# Exploring an antibody interface with a DUF5615 protein

The starting design is an antibody Fv, with heavy (VH) and light (VL) variable domains, set against a bacterial DUF5615 domain-containing protein. Nothing here is measured in a lab: every structure and effect is computed.

Target: MKVLLDECVPRKFAALLPGHSVTTVVQAGWKGIANGELLKTASENFDVFISVDRNISFQLNVYAVPVAIIVIHSLSTRLKDIQKFAPAVLKILEQPLTKNFYHVGD

Starting design: VH: EVKLVESGGDLVKPGGSLKLSCAASGFTFSNYDMSWVRQTPDKRLEWVATIISGGRLTYYPDSVKGRFTISRDNAKNTLYLQMSSLKSEDTAMYYCARLSSQLPYAMDYWGQGTTVTVSS VL: DIELTQSPSSLTVTAGEKVTMSCKSSQSLLYDDDDDYSLTWYQQKPGQPPKLLIYWASTRHSGVPDRFTGSGSGRDFTLTISSVQAEDLAVYYCQNDYTIDTTFGAGTKLELK

Predicted complex (target, then binder):
Amino acid sequence: MKVLLDECVPRKFAALLPGHSVTTVVQAGWKGIANGELLKTASENFDVFISVDRNISFQLNVYAVPVAIIVIHSLSTRLKDIQKFAPAVLKILEQPLTKNFYHVGD
Amino acid sequence: EVKLVESGGDLVKPGGSLKLSCAASGFTFSNYDMSWVRQTPDKRLEWVATIISGGRLTYYPDSVKGRFTISRDNAKNTLYLQMSSLKSEDTAMYYCARLSSQLPYAMDYWGQGTTVTVSS
Amino acid sequence: DIELTQSPSSLTVTAGEKVTMSCKSSQSLLYDDDDDYSLTWYQQKPGQPPKLLIYWASTRHSGVPDRFTGSGSGRDFTLTISSVQAEDLAVYYCQNDYTIDTTFGAGTKLELK
Repeated sequence: MKVLLDECVPRKFAALLPGHSVTTVVQAGWKGIANGELLKTASENFDVFISVDRNISFQLNVYAVPVAIIVIHSLSTRLKDIQKFAPAVLKILEQPLTKNFYHVGD
Repeated sequence: EVKLVESGGDLVKPGGSLKLSCAASGFTFSNYDMSWVRQTPDKRLEWVATIISGGRLTYYPDSVKGRFTISRDNAKNTLYLQMSSLKSEDTAMYYCARLSSQLPYAMDYWGQGTTVTVSS
Repeated sequence: DIELTQSPSSLTVTAGEKVTMSCKSSQSLLYDDDDDYSLTWYQQKPGQPPKLLIYWASTRHSGVPDRFTGSGSGRDFTLTISSVQAEDLAVYYCQNDYTIDTTFGAGTKLELK
């Protein structure tokens, strides 16, 4: 899968996603773009967007989602605190995805 | 046995055009972002272009933007660099490089390079 | 634009000596709170393409000998070879990979007496 990591996801999380092509919002030069605009741009080049922003599911729950979105729910977004969710993220990535929200975490 | 083989380097006059190719083997080409990096005669390395694995998203430094076009054919496992309006400053060895899918844009494999000389 | 300044431009040493070379960035290369530094080192031996040596400032790529150590933080980074061997004759480049718009240092050439 072609994966886009949101700005607040630690970049080293990419190393926990073997078999997938990972780009970050910062690396793509899209830092600071609002979620709606970001997701539309992402849908043109990426299969899935991974975020720690729990508000993203609330903002988009009444509209068509332009790309598959995985939301990691954690009190801390530090790598040491979210790395335990990588197996669950991989399970989601290794199945056919729809343009919808997928939730992982606490 | 990741293998990247560049071709198409030549001697061209200023203002001329040239298309470089890079044949990829030993990995699933469509899963990797790819770059061109050049090495000038003074041995400096300069990033030239990057294309995301989907083939639509491309990036260039200002020094080549508007003159160079990176493209890929995932069915043929081939990366391209179309160069136009060539300048003497474009004289270099051009390398094809694979970006790691697991690391933040480390270039984990490089080809042997193809030489472009821009001279009157 | 992030500039990388490598020093010295050239080193001449005897086999078995410890070598240290510097890469200084015009801006912090700290990517996030997990001390992720966007600095990569490459080794280029004569007549060969560059090879990946160290990424994330201090992590050795697979197959890189333990005598190579990357260190540093913020804007200041160091590559150390604890005991130089003949096969280490190369130019060493640092790279900023903070974004896709990447830059390289000018290189440090390592020579043996």

Numbering runs sequentially along each chain. Antibody residues always carry VH or VL; all others belong to the target.

Initially, the acidic CDR-L1 loop lies against Arg11, Lys12 and Arg78. CDR-H3 and CDR-L3 meet the helical residue Gln27, while CDR-H2 reaches Ala28, Trp30 and Asn45. Each variant is compared with the working design, the best so far, and replaces it only by improving on it.

## 1. What do VL p.Asp33Arg and VL p.Tyr37Phe do?

Prediction: Both CDR-L1 mutations are tolerated together, with little change, and neither is kept. VL Asp33 contacts Arg78, whereas the longer arginine hydrogen-bonds to Thr77 and the Cys8 backbone, perhaps an even trade. Either ring at VL 37 only grazes Arg11.

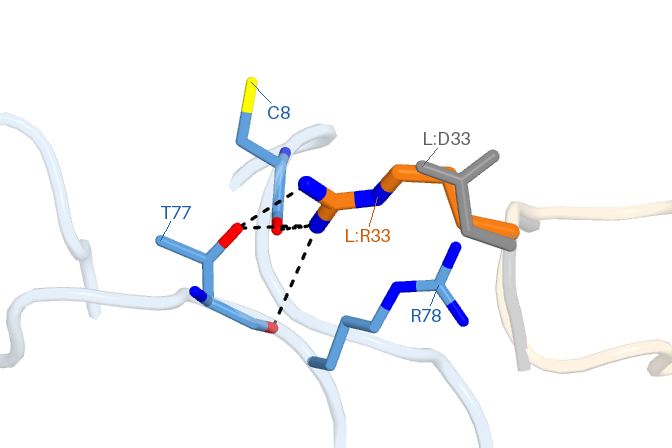
VL p.Asp33Arg near Cys8, Thr77 and Arg78, with the old side chain gray, the new one orange and target residues blue. Each close-up shows one of several predicted models, with close polar atoms joined by dashes; only those that persist from model to model count as bonds in the text.

## 2. How do VL p.Asp35Glu and VL p.Ser38Gln fare?

Prediction: This CDR-L1 pair is severely damaging. VL Asp35 only brushes Lys12, but VL Ser38 hydrogen-bonds to Arg11, and glutamine may be too long for that role. The variant has no reliable pose, so its contacts are unknown.

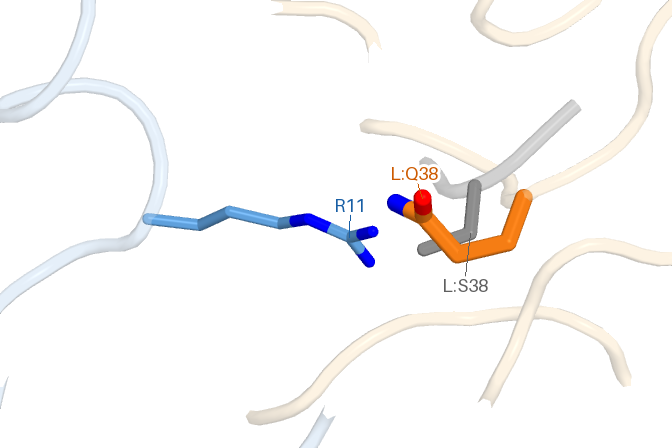
VL p.Ser38Gln beside Arg11.

## 3. What follows from VH p.Arg56Ser and VL p.Asp34Leu?

Prediction: The variant binds more weakly, and its placement is uncertain. VH Arg56 in CDR-H2 lies at the edge of Glu44 and Asn45. VL Asp34 forms a salt bridge with Arg78 and a hydrogen bond to the Leu79 backbone. A leucine side chain can make neither, which may explain the decline.

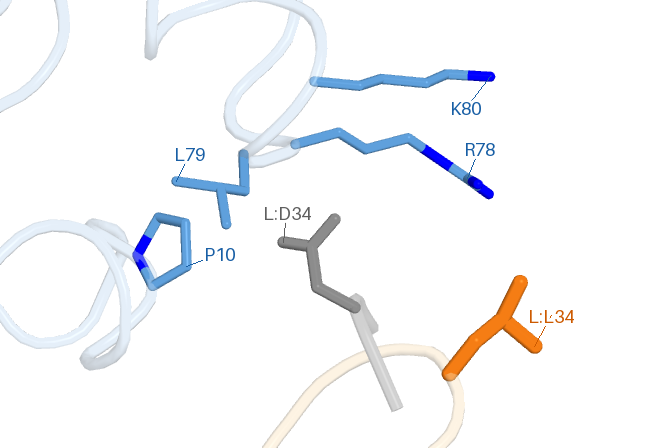
VL p.Asp34Leu among Pro10, Arg78, Leu79 and Lys80.

## 4. What is the effect of VH p.Leu57Asn and VH p.Tyr105Ser?

Prediction: Binding diminishes sharply, leaving no dependable pose. VH Leu57 rests against Trp30 and Asn45, and VH Tyr105 in CDR-H3 against Gln27. The polar replacements probably give up useful packing surface, though their effects cannot be separated.

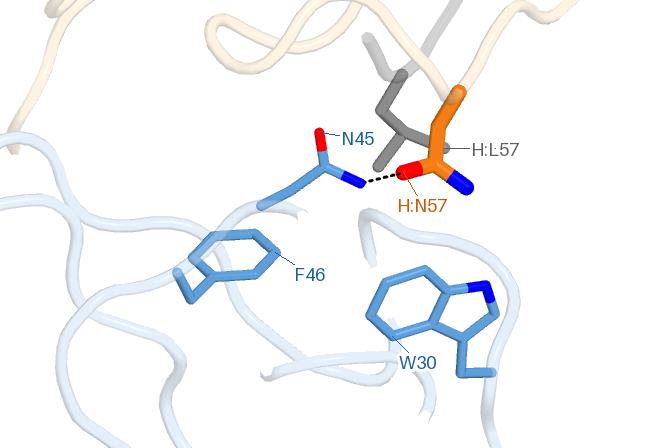
VH p.Leu57Asn near Trp30, Asn45 and Phe46.

## 5. How does binding respond to VL p.Trp56Leu and VL p.Tyr98Pro?

Prediction: The pair is very harmful, and no clear arrangement emerges. VL Trp56 in CDR-L2 covers Lys12 and Ala15, while VL Tyr98 in CDR-L3 leans on Val26. Both broad rings are lost, and proline may also distort its loop.

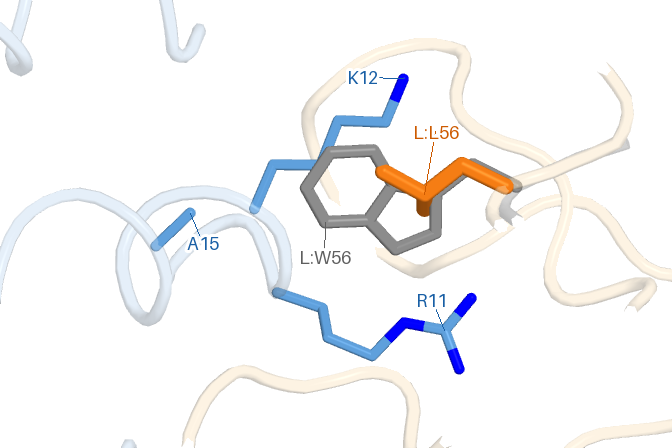
VL p.Trp56Leu overlaid on the earlier design's pose, near Arg11, Lys12 and Ala15.

## 6. What happens with VH p.Leu57Arg and VL p.Ser38Gly?

Prediction: The variant underperforms badly in silico and cannot be placed reliably. Arginine puts a charge where VH Leu57 meets Trp30, and glycine removes the hydroxyl VL Ser38 offers Arg11. Alongside variants 2 and 4, this hints that both original residues suit their sites.

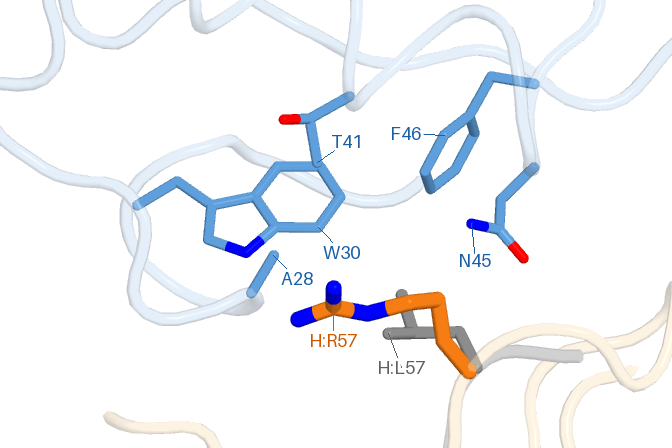
VH p.Leu57Arg overlaid on the earlier design's pose, near Ala28, Trp30 and Asn45.

## 7. What comes of VH p.Leu99Asp and VL p.His61Ala?

Prediction: Binding is far weaker, with the pose unresolved. Neither VH Leu99 in CDR-H3 nor VL His61 in CDR-L2 steadily touches the target, so contacts do not explain this. The mutations might disturb the antibody's own loop packing.

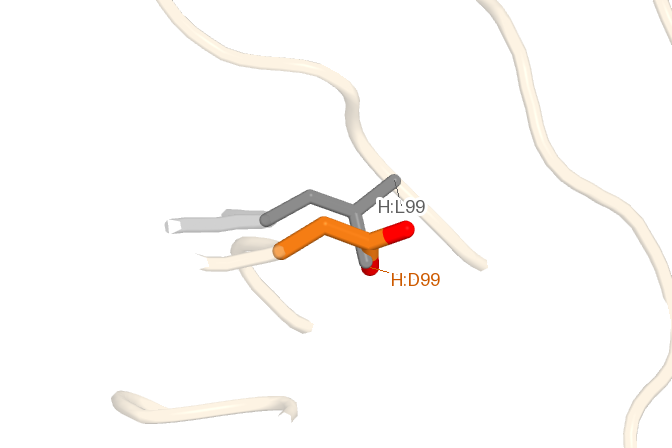
VH p.Leu99Asp, with no target residue close enough to draw.

## 8. How do VH p.Gln102Val and VL p.Ser38Tyr perform?

Prediction: Together they greatly diminish binding and yield no trustworthy pose. VH Gln102 hydrogen-bonds to the backbone of Leu17 and His20, which valine's side chain cannot do. Tyrosine may also crowd Arg11, where VL Ser38 fits.

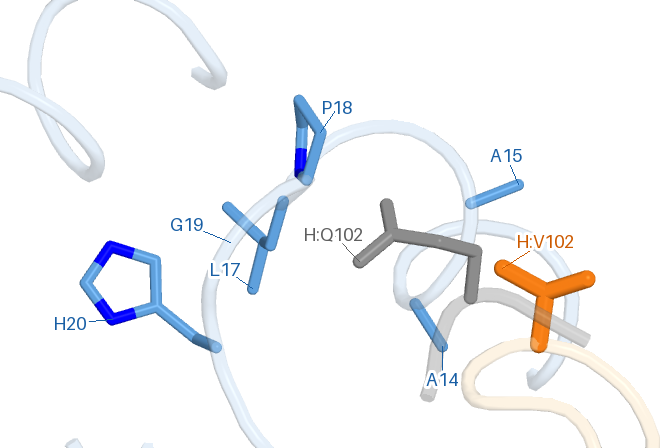
VH p.Gln102Val near Ala15, Leu17, Pro18 and His20.

## 9. What do VH p.Tyr105Trp and VL p.Ile100His bring?

Prediction: The pair is advantageous and enters the working design. VH Trp105 keeps the packing against Gln27 with a broader ring. In CDR-L3, VL His100 preserves a main-chain hydrogen bond with Gln27 and replaces isoleucine's packing with a side-chain bond to that residue's backbone. Either could help. Elsewhere, VH Ser53 gains a bond to Lys2, while contacts with Leu17 and Val26 loosen.

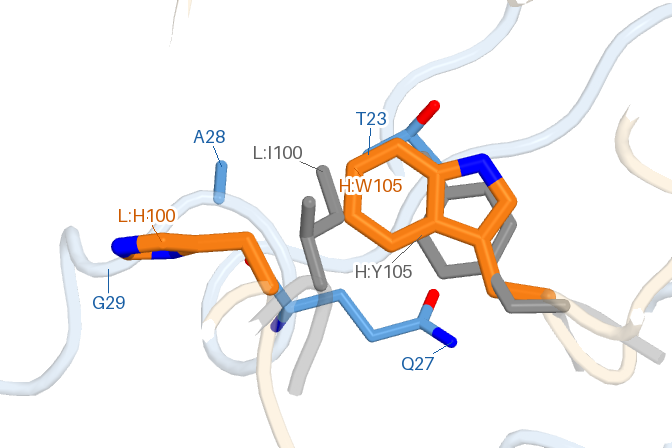
VH p.Tyr105Trp and VL p.Ile100His around Thr23, Gln27, Ala28 and Gly29.

## 10. What changes with VH p.Gly54His and VH p.Ser101Asn?

Prediction: This variant binds more tightly and becomes the working design. VH Gly54 scarcely reaches Asn45, whereas histidine packs against it and bonds to its backbone. VH Asn101 retains serine's main-chain pairing with strand residue Val22, adding a hydrogen bond to Ser21 and contact with His20. The longer polar side chains plausibly bridge gaps, although VH Ser53 loses its bond to Lys2.

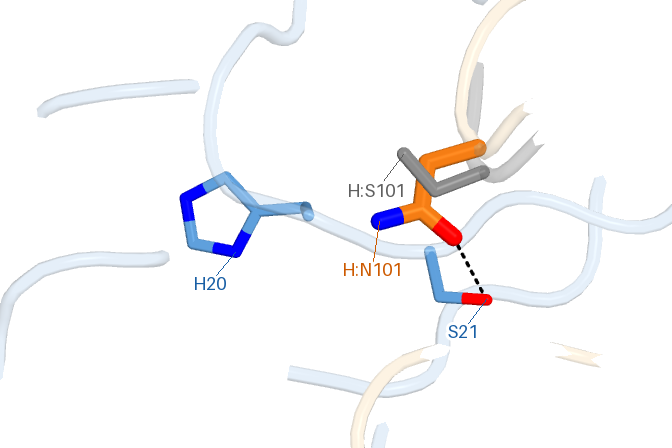
VH p.Ser101Asn beside His20 and Ser21.

## 11. Where do VL p.Tyr98Phe and VL p.Thr99Trp lead?

Prediction: The pair is harmful. VL Trp99 packs against Val26 and Lys31, improving on threonine's glancing contact, but VL Phe98 loses tyrosine's hydroxyl and its light touches on Arg11, Gln27 and Lys31. VL Asp36 also stops packing against Arg11, and VL Asp97 loses its backbone bond to it. New bulk may come at the expense of this network.

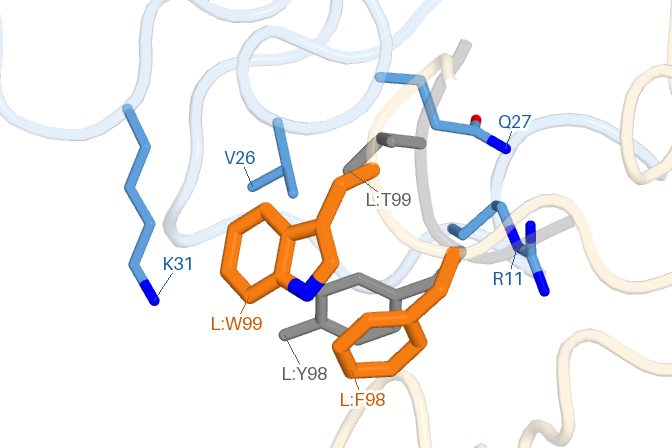
VL p.Tyr98Phe and VL p.Thr99Trp near Arg11, Val26, Gln27 and Lys31.

## 12. What results from VH p.Ser53Tyr and VL p.Asp97Thr?

Prediction: The variant falls far behind in silico, without a credible pose. VH Ser53 only skims Lys2, and VL Asp97 bonds to Arg11 through its backbone. Tyrosine's hydroxyl may fit poorly, or losing the aspartate may unsettle CDR-L3; the pairing leaves this open.

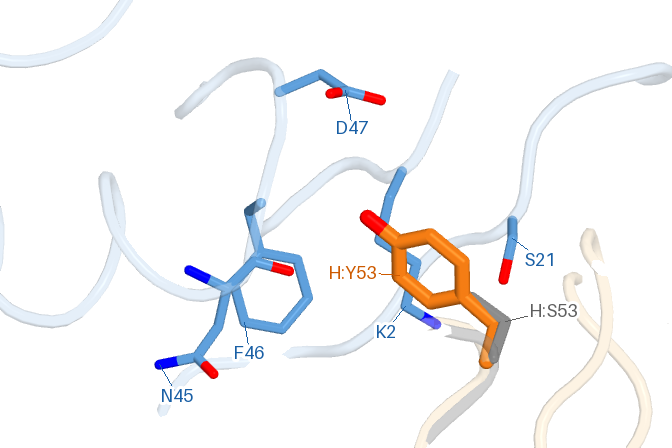
VH p.Ser53Tyr overlaid on the earlier design's pose, near Lys2, Asn45 and Phe46.

## 13. How do VH p.Pro104Phe and VL p.Asp36Asn affect binding?

Prediction: They diminish it. VH Pro104 packs against Arg11, and phenylalanine extends this to Ala14, Thr24 and Gln27. However, neutral VL Asn36 makes only a hydrogen bond to Arg11 where aspartate forms a salt bridge. Lost charge pairing, or lost proline rigidity, may outweigh the extra packing.

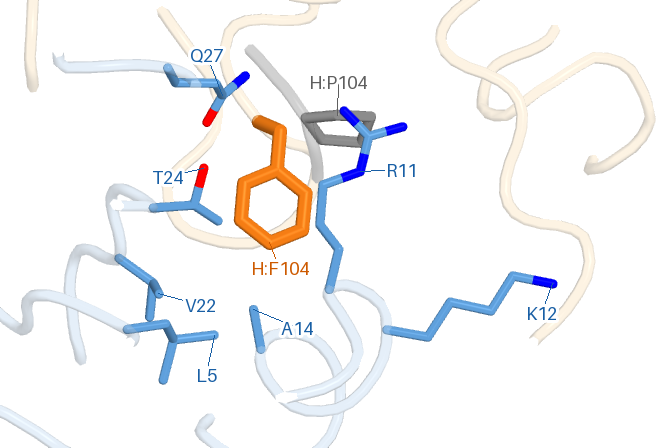
VH p.Pro104Phe near Arg11, Ala14, Thr24 and Gln27.

## 14. What do VH p.Asp33Trp, VH p.Ser53Phe and VH p.Leu103Gly do?

Prediction: The trio boosts binding and joins the working design. In CDR-H1, VH Trp33 trades aspartate's salt bridge with Lys2 for a hydrogen bond to Thr23 and packing against Thr23 and Ala28. VH Phe53 lies against Lys2 and Phe46, so a ring can fit here despite variant 12. VH Gly103 makes a backbone bond to Gln27 where leucine has no steady contact, perhaps through added flexibility. No mutation can be credited alone.

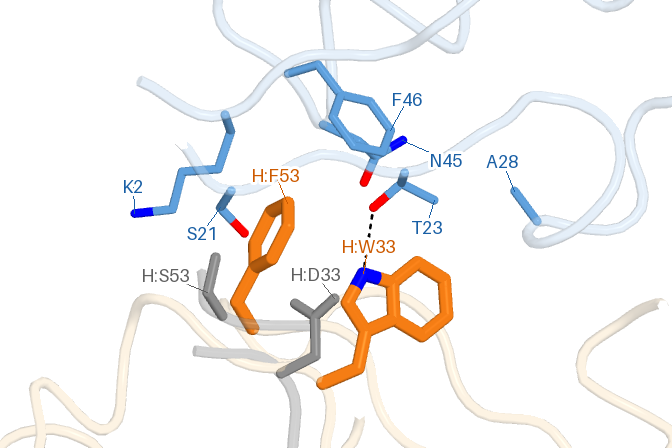
VH p.Asp33Trp and VH p.Ser53Phe near Lys2, Thr23, Ala28 and Phe46.

## 15. What is the outcome of VH p.Arg56Leu and VL p.Tyr31Pro?

Prediction: The pair is damaging. VH Arg56 by now bonds to the Glu44 backbone, which leucine's side chain cannot do. VL Tyr31 packs against Arg11 and Val26 and bonds to Thr24, whereas proline makes no lasting contact. Neighbouring VL Asp32 and VL Asp33 lose contacts too, suggesting a shifted CDR-L1.

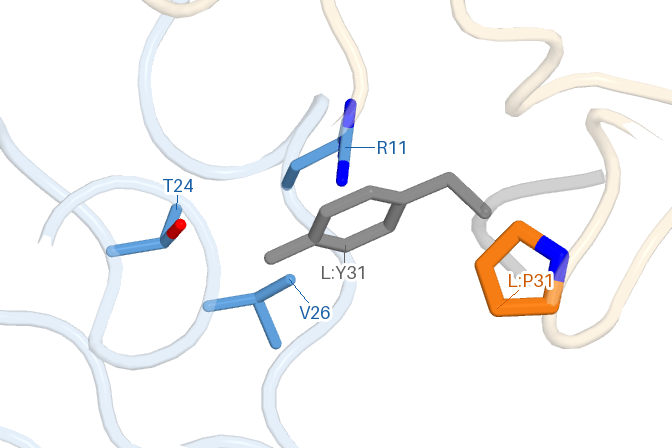
VL p.Tyr31Pro near Arg11, Thr24 and Val26.

## The final design and what the target wants

Variant 14 is the overall best, carrying the mutations from variants 9, 10 and 14. It far outperforms the starting design in silico, with a confidently modelled interface.

Final design: VH: EVKLVESGGDLVKPGGSLKLSCAASGFTFSNYWMSWVRQTPDKRLEWVATIIFHGRLTYYPDSVKGRFTISRDNAKNTLYLQMSSLKSEDTAMYYCARLSNQGPWAMDYWGQGTTVTVSS VL: DIELTQSPSSLTVTAGEKVTMSCKSSQSLLYDDDDDYSLTWYQQKPGQPPKLLIYWASTRHSGVPDRFTGSGSGRDFTLTISSVQAEDLAVYYCQNDYTHDTTFGAGTKLELK

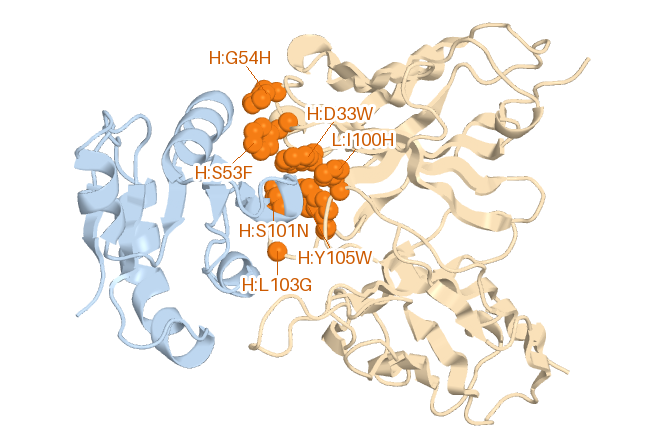
The final complex, with the target pale blue, the antibody pale orange and side chains that differ from the start as orange spheres.

Because mutations come in groups, preferences at single positions are inferences. Around Arg11, Lys12 and Arg78, the predictions favor acidic VL Asp34 and VL Asp36, the small hydroxyl of VL Ser38, and aromatic VL Tyr31 and VL Trp56. Near Val26 and Gln27, they favor VL Tyr98, VL His100 and VH Trp105, with glycine at VH 103.

Hydrophobic side chains at VH 33, 53 and 57 appear to suit the surface spanning Thr23, Phe46 and Trp30. Hydrogen-bonding side chains at VH 54, 56, 101 and 102 suit Asn45, Glu44, Ser21 and His20, respectively.

The predictions argue against neutralizing VL Asp34 or VL Asp36, resizing VL Ser38, making VH Leu57 polar, or replacing contacting tyrosines with proline. They also caution against assuming that extra packing always helps, or that residues away from the target are free to change.